The target is an ASCH domain-containing protein from Hymenobacter: MVLGFNEAFIPAIVAGTKIHTIRAGQRWQAGVVAQFCARAQQPDCYEFWGPRPIVRVQAVELTATELRIDGRRLEPAELLALAQADGFAVAAELLAFFADQPLPFHAQLLHWTDHRY

The starting design is an 82-residue minibinder: QNNDDDEDNPRRVRRRRQIRQFLPDLRQQIREQGGAGASDADVEAVFDQVSRRLGGNPTAQRALRVLRQQWRTNPEFRAYLQ

A model of the two together, with the target as the first chain:
Amino acid sequence: MVLGFNEAFIPAIVAGTKIHTIRAGQRWQAGVVAQFCARAQQPDCYEFWGPRPIVRVQAVELTATELRIDGRRLEPAELLALAQADGFAVAAELLAFFADQPLPFHAQLLHWTDHRY
Amino acid sequence: QNNDDDEDNPRRVRRRRQIRQFLPDLRQQIREQGGAGASDADVEAVFDQVSRRLGGNPTAQRALRVLRQQWRTNPEFRAYLQ
């Protein structure tokens, strides 16, 4: 299953500082092998990293004031940690990244490491 | 073919790029107003100035509104900016 990323995220993924990704809807399950691709909807799509299983999926709900993981509201310090582990500088950058979605925004946090929230 | 490319969404990528362009300047301007010692009114004025500089760019304005709301409500982000 193809997991597409903007090329700007590639250095953080390869370095191991981005360890998960947020994807709208409920299309993913633990055990599914992800192909890590750039330009996923273009003819010059390419794999930039070896295929890896999605080892854990956690439910995400984003509202105007909070982010919930598996129904639990994250406190500011934990939200900062999640944002940085998702390849953002601060939580506000992550929230702004998804600001074009109607709220509440329902998504999945896809893990390819054993990290969890 | 099951492609998931949410992180390659052009509007979101543009917002991330814009935030990365103006967030350091925003942070520096707040630091120049006294950083942790700056009043909320002084910080709000910096947000107003940045908003005027961004003009009628709706993507950039939406991003700035999220940053402003986070500064108002999120202690970790307040500390990061101040």

The site has two neighboring parts. The binder's acidic N-terminal loop lies among target F5, N6 and F9 and the basic K18 and R23. Binder helices 1, 3 and 4 gather around the target stretch from V90 to D100, where a helix presents A92, L95, A96 and F97, with the acidic E93 and D100 facing binder arginines.

All structures and binding effects here are computed estimates, which only experiments could confirm. Each variant is compared with the baseline, the best design so far, and every mutation is in the binder.

## Position 3

What does N to Q at position 3 do? It is predicted to be harmless, and the baseline stays. Either amide in this loop position only grazes target R27, so the extra length finds little to engage.

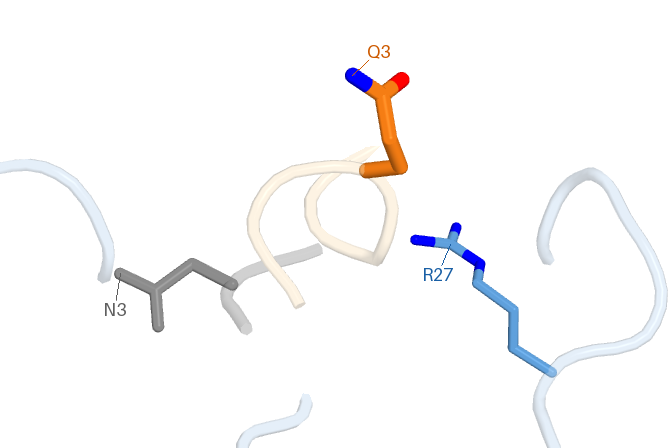
N to Q at position 3 near target R27, with the old side chain gray, the new one orange and target residues blue. Here and below, any dashes link polar atoms that lie close in one sampled model; the text counts only contacts that most of the models share.

## Positions 74 and 77

How about N to D at position 74 with F to V at position 77? The pair is expected to reduce affinity and is dropped. In the baseline, N74 skims target P76 and A91, while F77 in helix 4 rests on target V90 and A92. The variant cannot be placed reliably. Valine may be too short for that nonpolar patch, though the new charge could also matter.

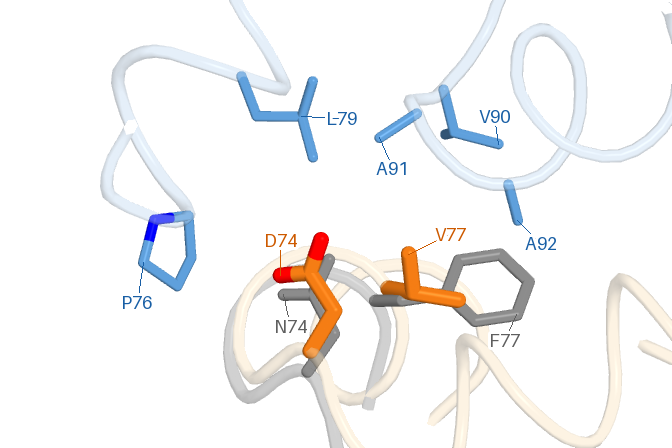
F to V at position 77 and N to D at position 74, overlaid on the baseline pose near target P76, V90, A91 and A92.

## Positions 2 and 20

What follows from N to W at position 2 and R to K at position 20? Predicted affinity hardly moves, so neither is kept. The loop tryptophan merely brushes target A40, and the lysine in helix 1 gives up arginine's salt bridge to target E93. New contacts elsewhere, such as binder D8 with target R39, may compensate.

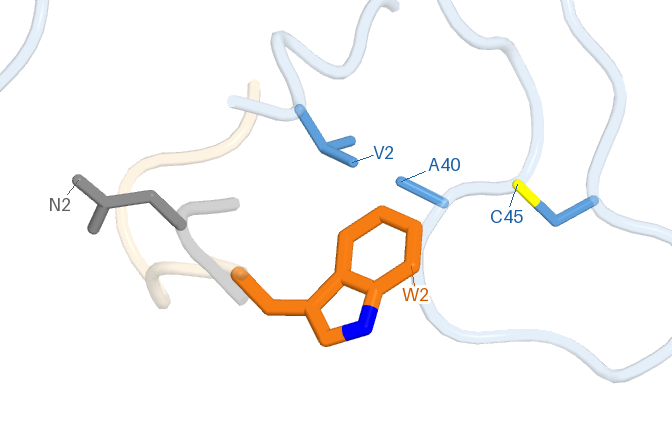
N to W at position 2 near target V2, A40 and C45.

## Positions 16, 20 and 23

Suppose helix 1 takes R to Y at position 16, R to M at position 20 and L to G at position 23? The set is predicted to be harmless, without displacing the baseline. Both arginines' salt bridges to target E93 vanish, but Y16 lies against target F97 and M20 against target F9 and F88, while G23 offers little. The pose shifts, and nonpolar packing may make up for the lost charge pairs.

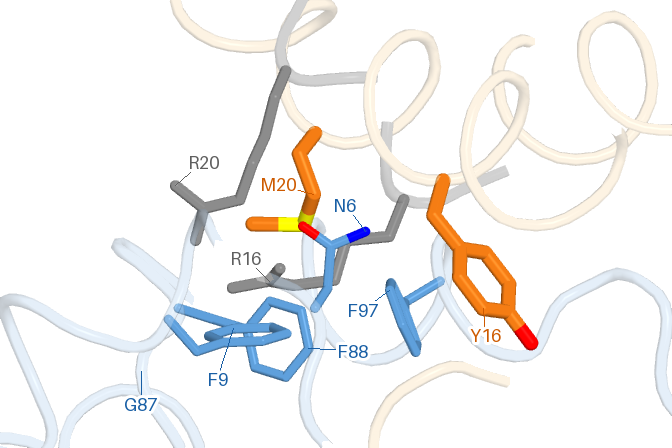
R to Y at position 16 and R to M at position 20 near target F9, F88 and F97.

## Position 62

Does R to Y at position 62 matter? No real change in affinity is expected, and arginine stays. From helix 3, R62 leans on target A99, whereas tyrosine only skims A99 and D100. Binder V66 picks up the A99 contact, perhaps covering the loss.

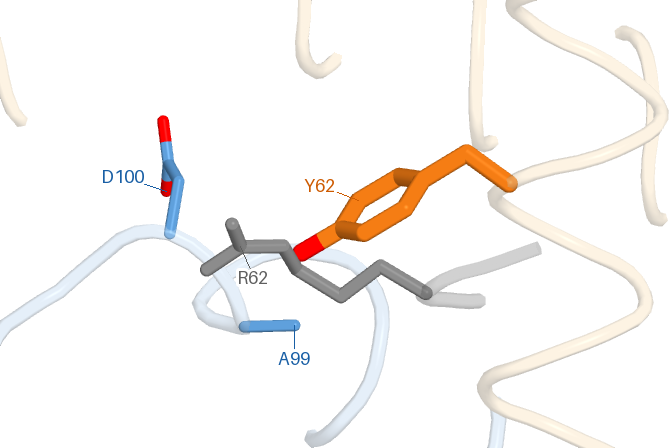
R to Y at position 62 beside target A99 and D100.

## Positions 4, 16 and 80

What of D to E at position 4, R to P at position 16 and Y to E at position 80? This variant is predicted to be very harmful and is discarded. Binder D4 has no steady partner, but R16 engages target F9, F88, E93 and F97, and Y80 covers target V90. With no dependable pose, the causes are inferred: proline may disrupt helix 1, and glutamate suits a nonpolar patch poorly.

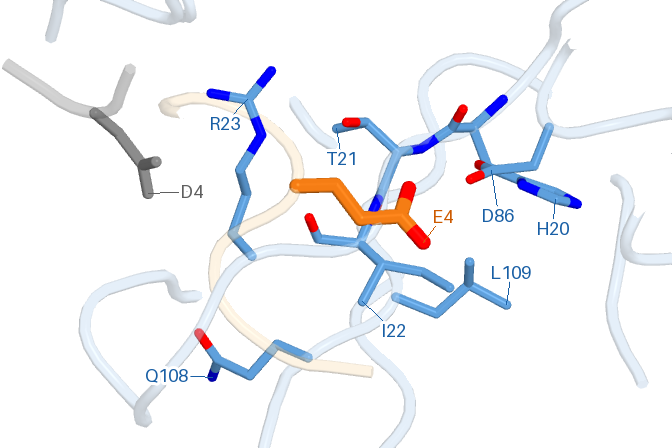
D to E at position 4, overlaid on the baseline pose near target T21, R23 and D86.

## Positions 12 and 70

How do R to M at position 12 and Q to A at position 70 fare? They are predicted to be harmful, so the baseline holds. R12 in helix 1 lies along target F97 and F98 and pairs with D100, while Q70 in helix 3 covers target A92 and L95. The new pose is uncertain. Methionine cannot form the salt bridge and alanine has little reach, so either could contribute.

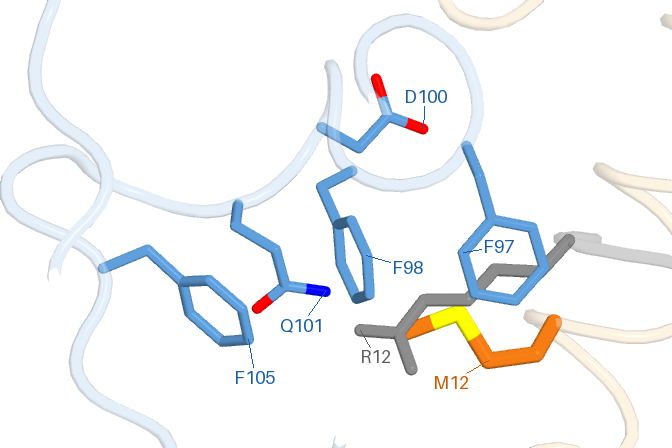
R to M at position 12 near target F97, F98 and D100.

## Positions 6 and 12

What happens with D to W at position 6 and R to V at position 12? The combination is predicted to be harmless but is not adopted. V12 loses the salt bridge to target D100 and scarcely reaches F97. Meanwhile W6 spreads across target I22, R23, A24, F97, F98, Q101 and F105, where aspartate meets only R23. The ring may replace what the arginine supplies.

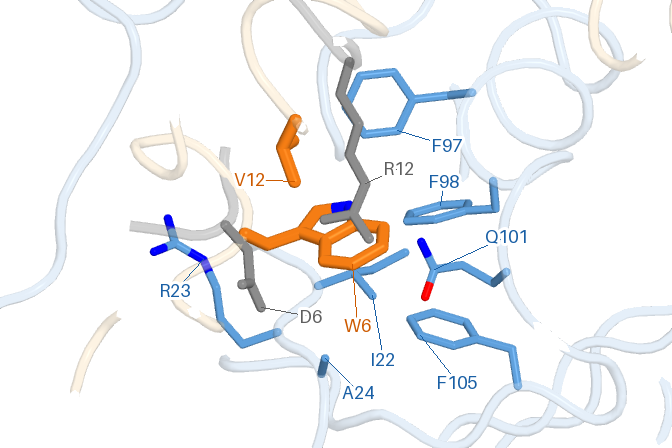
D to W at position 6 and R to V at position 12 among target R23, F97, F98 and F105.

## Positions 6, 76 and 77

And if D to W at position 6 comes with E to W at position 76 and F to M at position 77? This set is expected to reduce affinity and is left behind. No trustworthy pose emerges. In the baseline, binder E76 meets target P76 and A77, and binder F77 covers target V90 and A92. Since W6 is tolerated in the previous variant, suspicion falls on the helix 4 mutations.

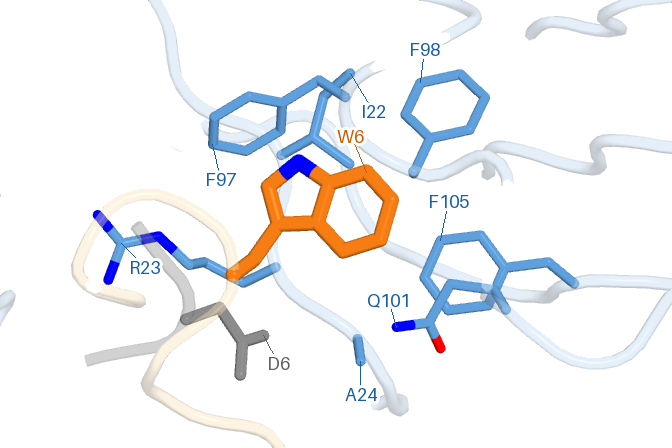
D to W at position 6 near target I22, R23, F97 and F105.

## Position 8

What comes of D to N at position 8? The mutation is predicted to be neutral, leaving the baseline in place. Both similarly shaped side chains sit against target F5, which suggests that this loop position does not need its charge.

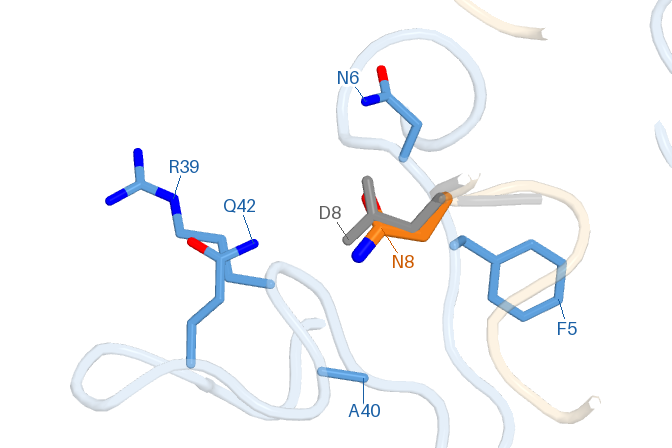
D to N at position 8 near target F5, N6 and R39.

## Position 5

How does the loop take D to G at position 5? Affinity is expected to stay level, and aspartate remains. Either residue has only glancing contact with target R23, so there seems little to lose.

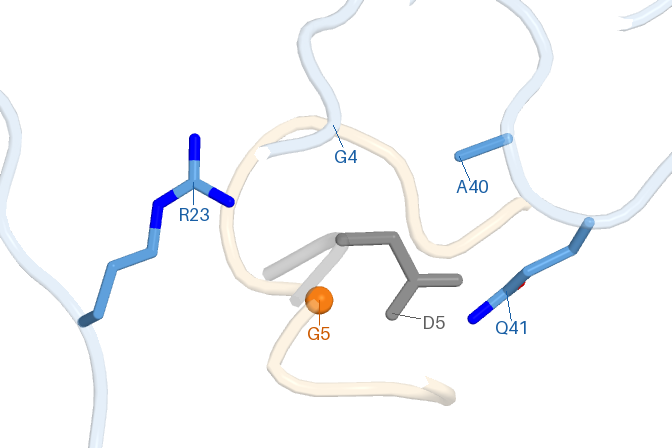
D to G at position 5 near target G4 and R23.

## Positions 8, 15 and 67

Where do D to R at position 8, R to L at position 15 and L to N at position 67 lead? They are expected to reduce affinity sharply and are rejected. The pose is unresolved, and each mutation has a plausible cost. Leucine cannot reproduce R15's salt bridge to target D100 or its hydrogen bonds to the backbone of A96 and F97. N67 puts a polar group where leucine meets target A92, and R8 brings bulk and positive charge beside target F5.

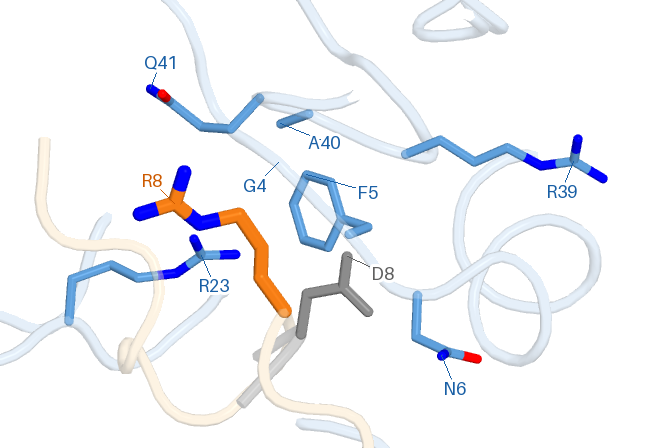
D to R at position 8 near target F5, R23 and R39.

## Positions 6, 7 and 76

What about D to T at position 6, E to D at position 7 and E to D at position 76? Together they are predicted to be harmless, and none is carried forward. Though shorter, D7 keeps the salt bridge to target K18 and hydrogen bonds to N6 and T21, while losing the bridge to R23. T6 makes only faint contact, and D76 trades packing for a salt bridge to target R73.

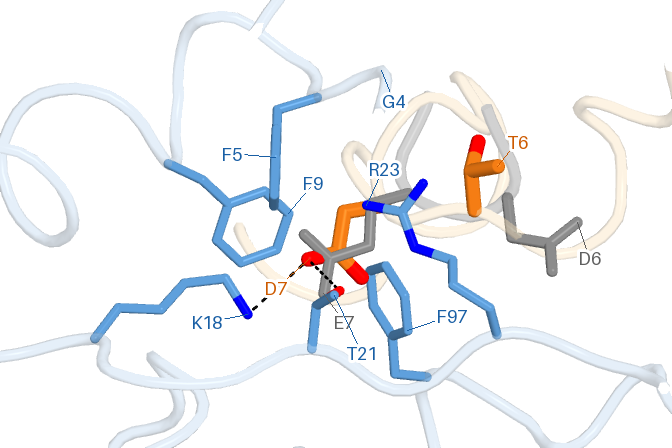
E to D at position 7 and D to T at position 6 near target F5, K18, T21 and R23.

## Positions 5, 6 and 77

What is the effect of D to Q at position 5, D to V at position 6 and F to Y at position 77? The variant is predicted to be strongly harmful and is set aside. It has no reliable pose. Removing both acids near target R23 may weaken attraction, although each is replaced separately in tolerated variants. Tyrosine's hydroxyl may also fit poorly against target V90 and A92.

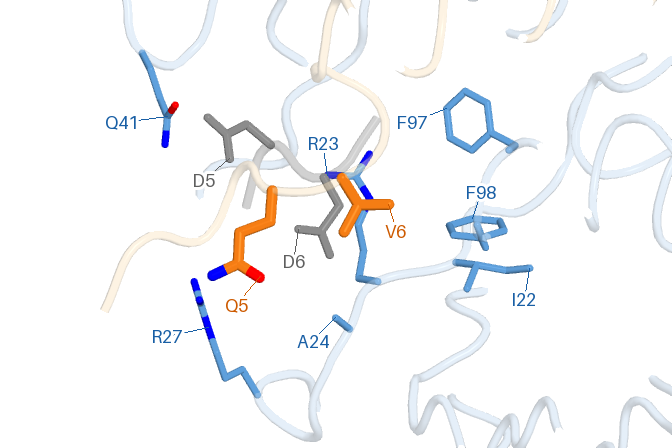
D to Q at position 5 and D to V at position 6 near target R23, R27 and F97.

## Position 20

Does R to H at position 20 change anything? Predicted affinity is about the same, so arginine is retained. Histidine replaces the salt bridge to target E93 with a hydrogen bond and nestles against F88 and F97. The pose shifts and binder E7 loses its bridge to target K18, so gains and losses may cancel.

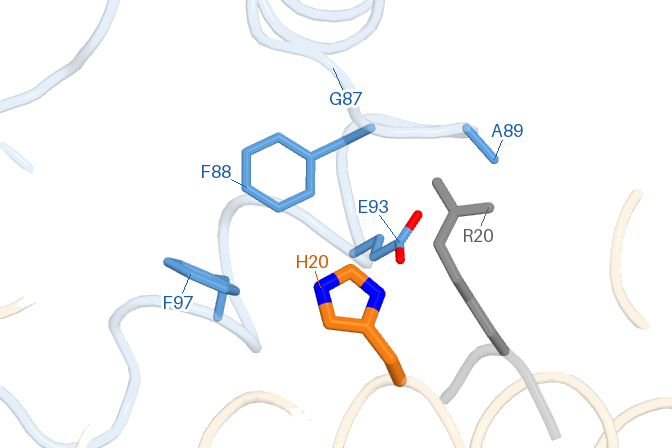
R to H at position 20 near target F88, E93 and F97.

## Position 13

What does V to I at position 13 bring? It is predicted to be helpful and becomes the baseline. This helix 1 residue keeps its contact with target N6 and now reaches F97 too. The added carbon plausibly fills a little space beside the aromatic ring.

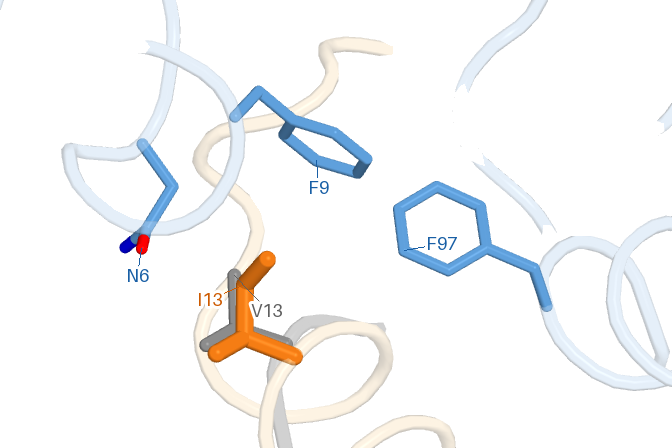
V to I at position 13 beside target N6, F9 and F97.

## Positions 1 and 19

How do Q to N at position 1 and I to V at position 19 turn out? They are expected to enhance affinity greatly, and both join I13 in the baseline. Position 1 has no steady target contact before or after. In helix 1, valine rests on target E93 just as isoleucine does, while binder R16 loses some packing on target F88 and E93. These contacts do not explain the gain, and neither mutation can be credited alone.

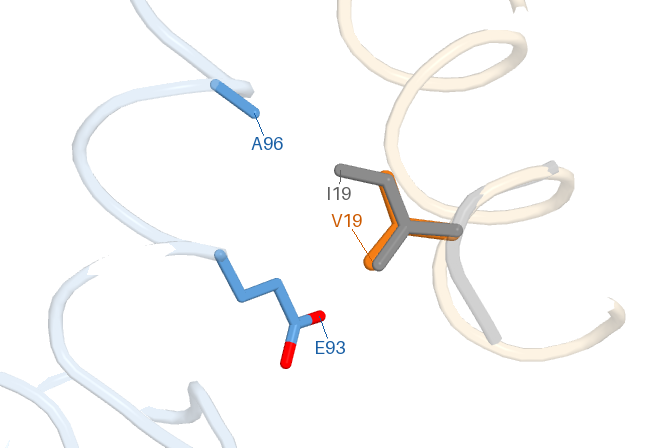
I to V at position 19 beside target E93 and A96.

## Positions 8, 24 and 42

What results from D to A at position 8, P to T at position 24 and D to E at position 42? The trio is predicted to be helpful and enters the baseline. Binder A8 gives up a hydrogen bond to target N6 but fits against G4, F5 and A40. Positions 24 and 42, in helices 1 and 2, have no lasting target contact. Removing proline might still settle helix 1, where R15, V19 and L23 gain packing, so the credit remains open.

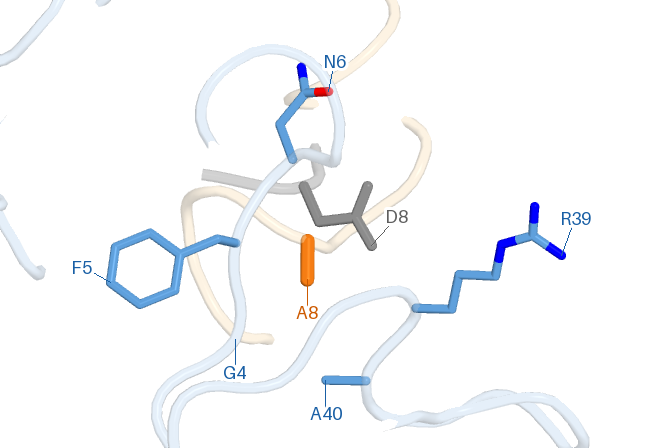
D to A at position 8 near target G4, F5, N6 and A40.

## Positions 7 and 70

What do E to W at position 7 and Q to L at position 70 do? They are expected to reduce affinity severely, and the baseline stands. Binder E7 bridges to target K18 and R23 and hydrogen-bonds to T21, a network that a bulky, neutral ring is unlikely to sustain. The variant has no credible pose, however, and replacing Q70 beside target A92 and L95 may contribute.

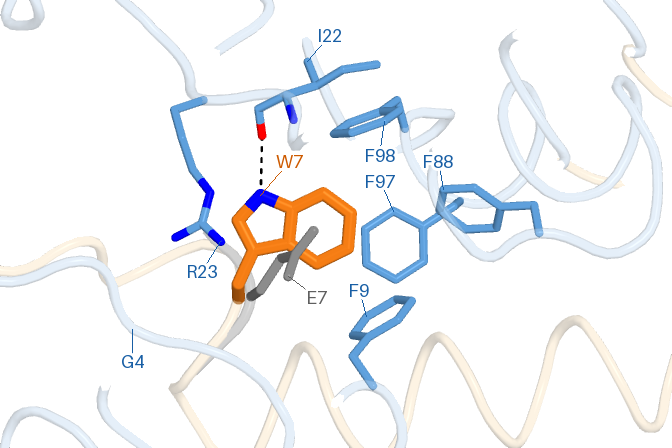
E to W at position 7 near target F9, R23 and F97.

## The design and its target

The best design carries Q to N at position 1, D to A at position 8, V to I at position 13, I to V at position 19, P to T at position 24 and D to E at position 42. It is predicted to bind far better than the start.

Its sequence is: NNNDDDEANPRRIRRRRQVRQFLTDLRQQIREQGGAGASDAEVEAVFDQVSRRLGGNPTAQRALRVLRQQWRTNPEFRAYLQ

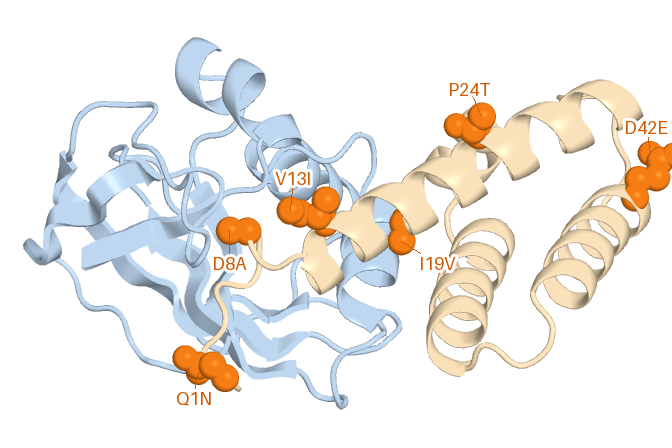
The final complex, with the target pale blue, the binder pale orange and side chains that differ from the start as orange spheres.

So what does this target want? In the binder's loop, the predictions favor an acid at position 7, facing target K18 and T21, and a compact residue at position 8 against target F5. In helix 1, they favor arginines at positions 12 and 15 near target F97 and D100, isoleucine at 13 and, tested only alongside N1, valine at 19. Positions 20 and 62 are more permissive.

Over the target's V90, A92, L95 and A96, the favored design keeps the largely nonpolar cover of binder V66, L67, Q70, F77 and Y80. Every variant that replaces F77 fares worse, though always with other mutations present. With the same caveat, the predictions argue against proline at position 16, bulky residues at 7 or 8, leucine at 15, asparagine at 67, glutamate at 80 and removing the acids at 5 and 6 together.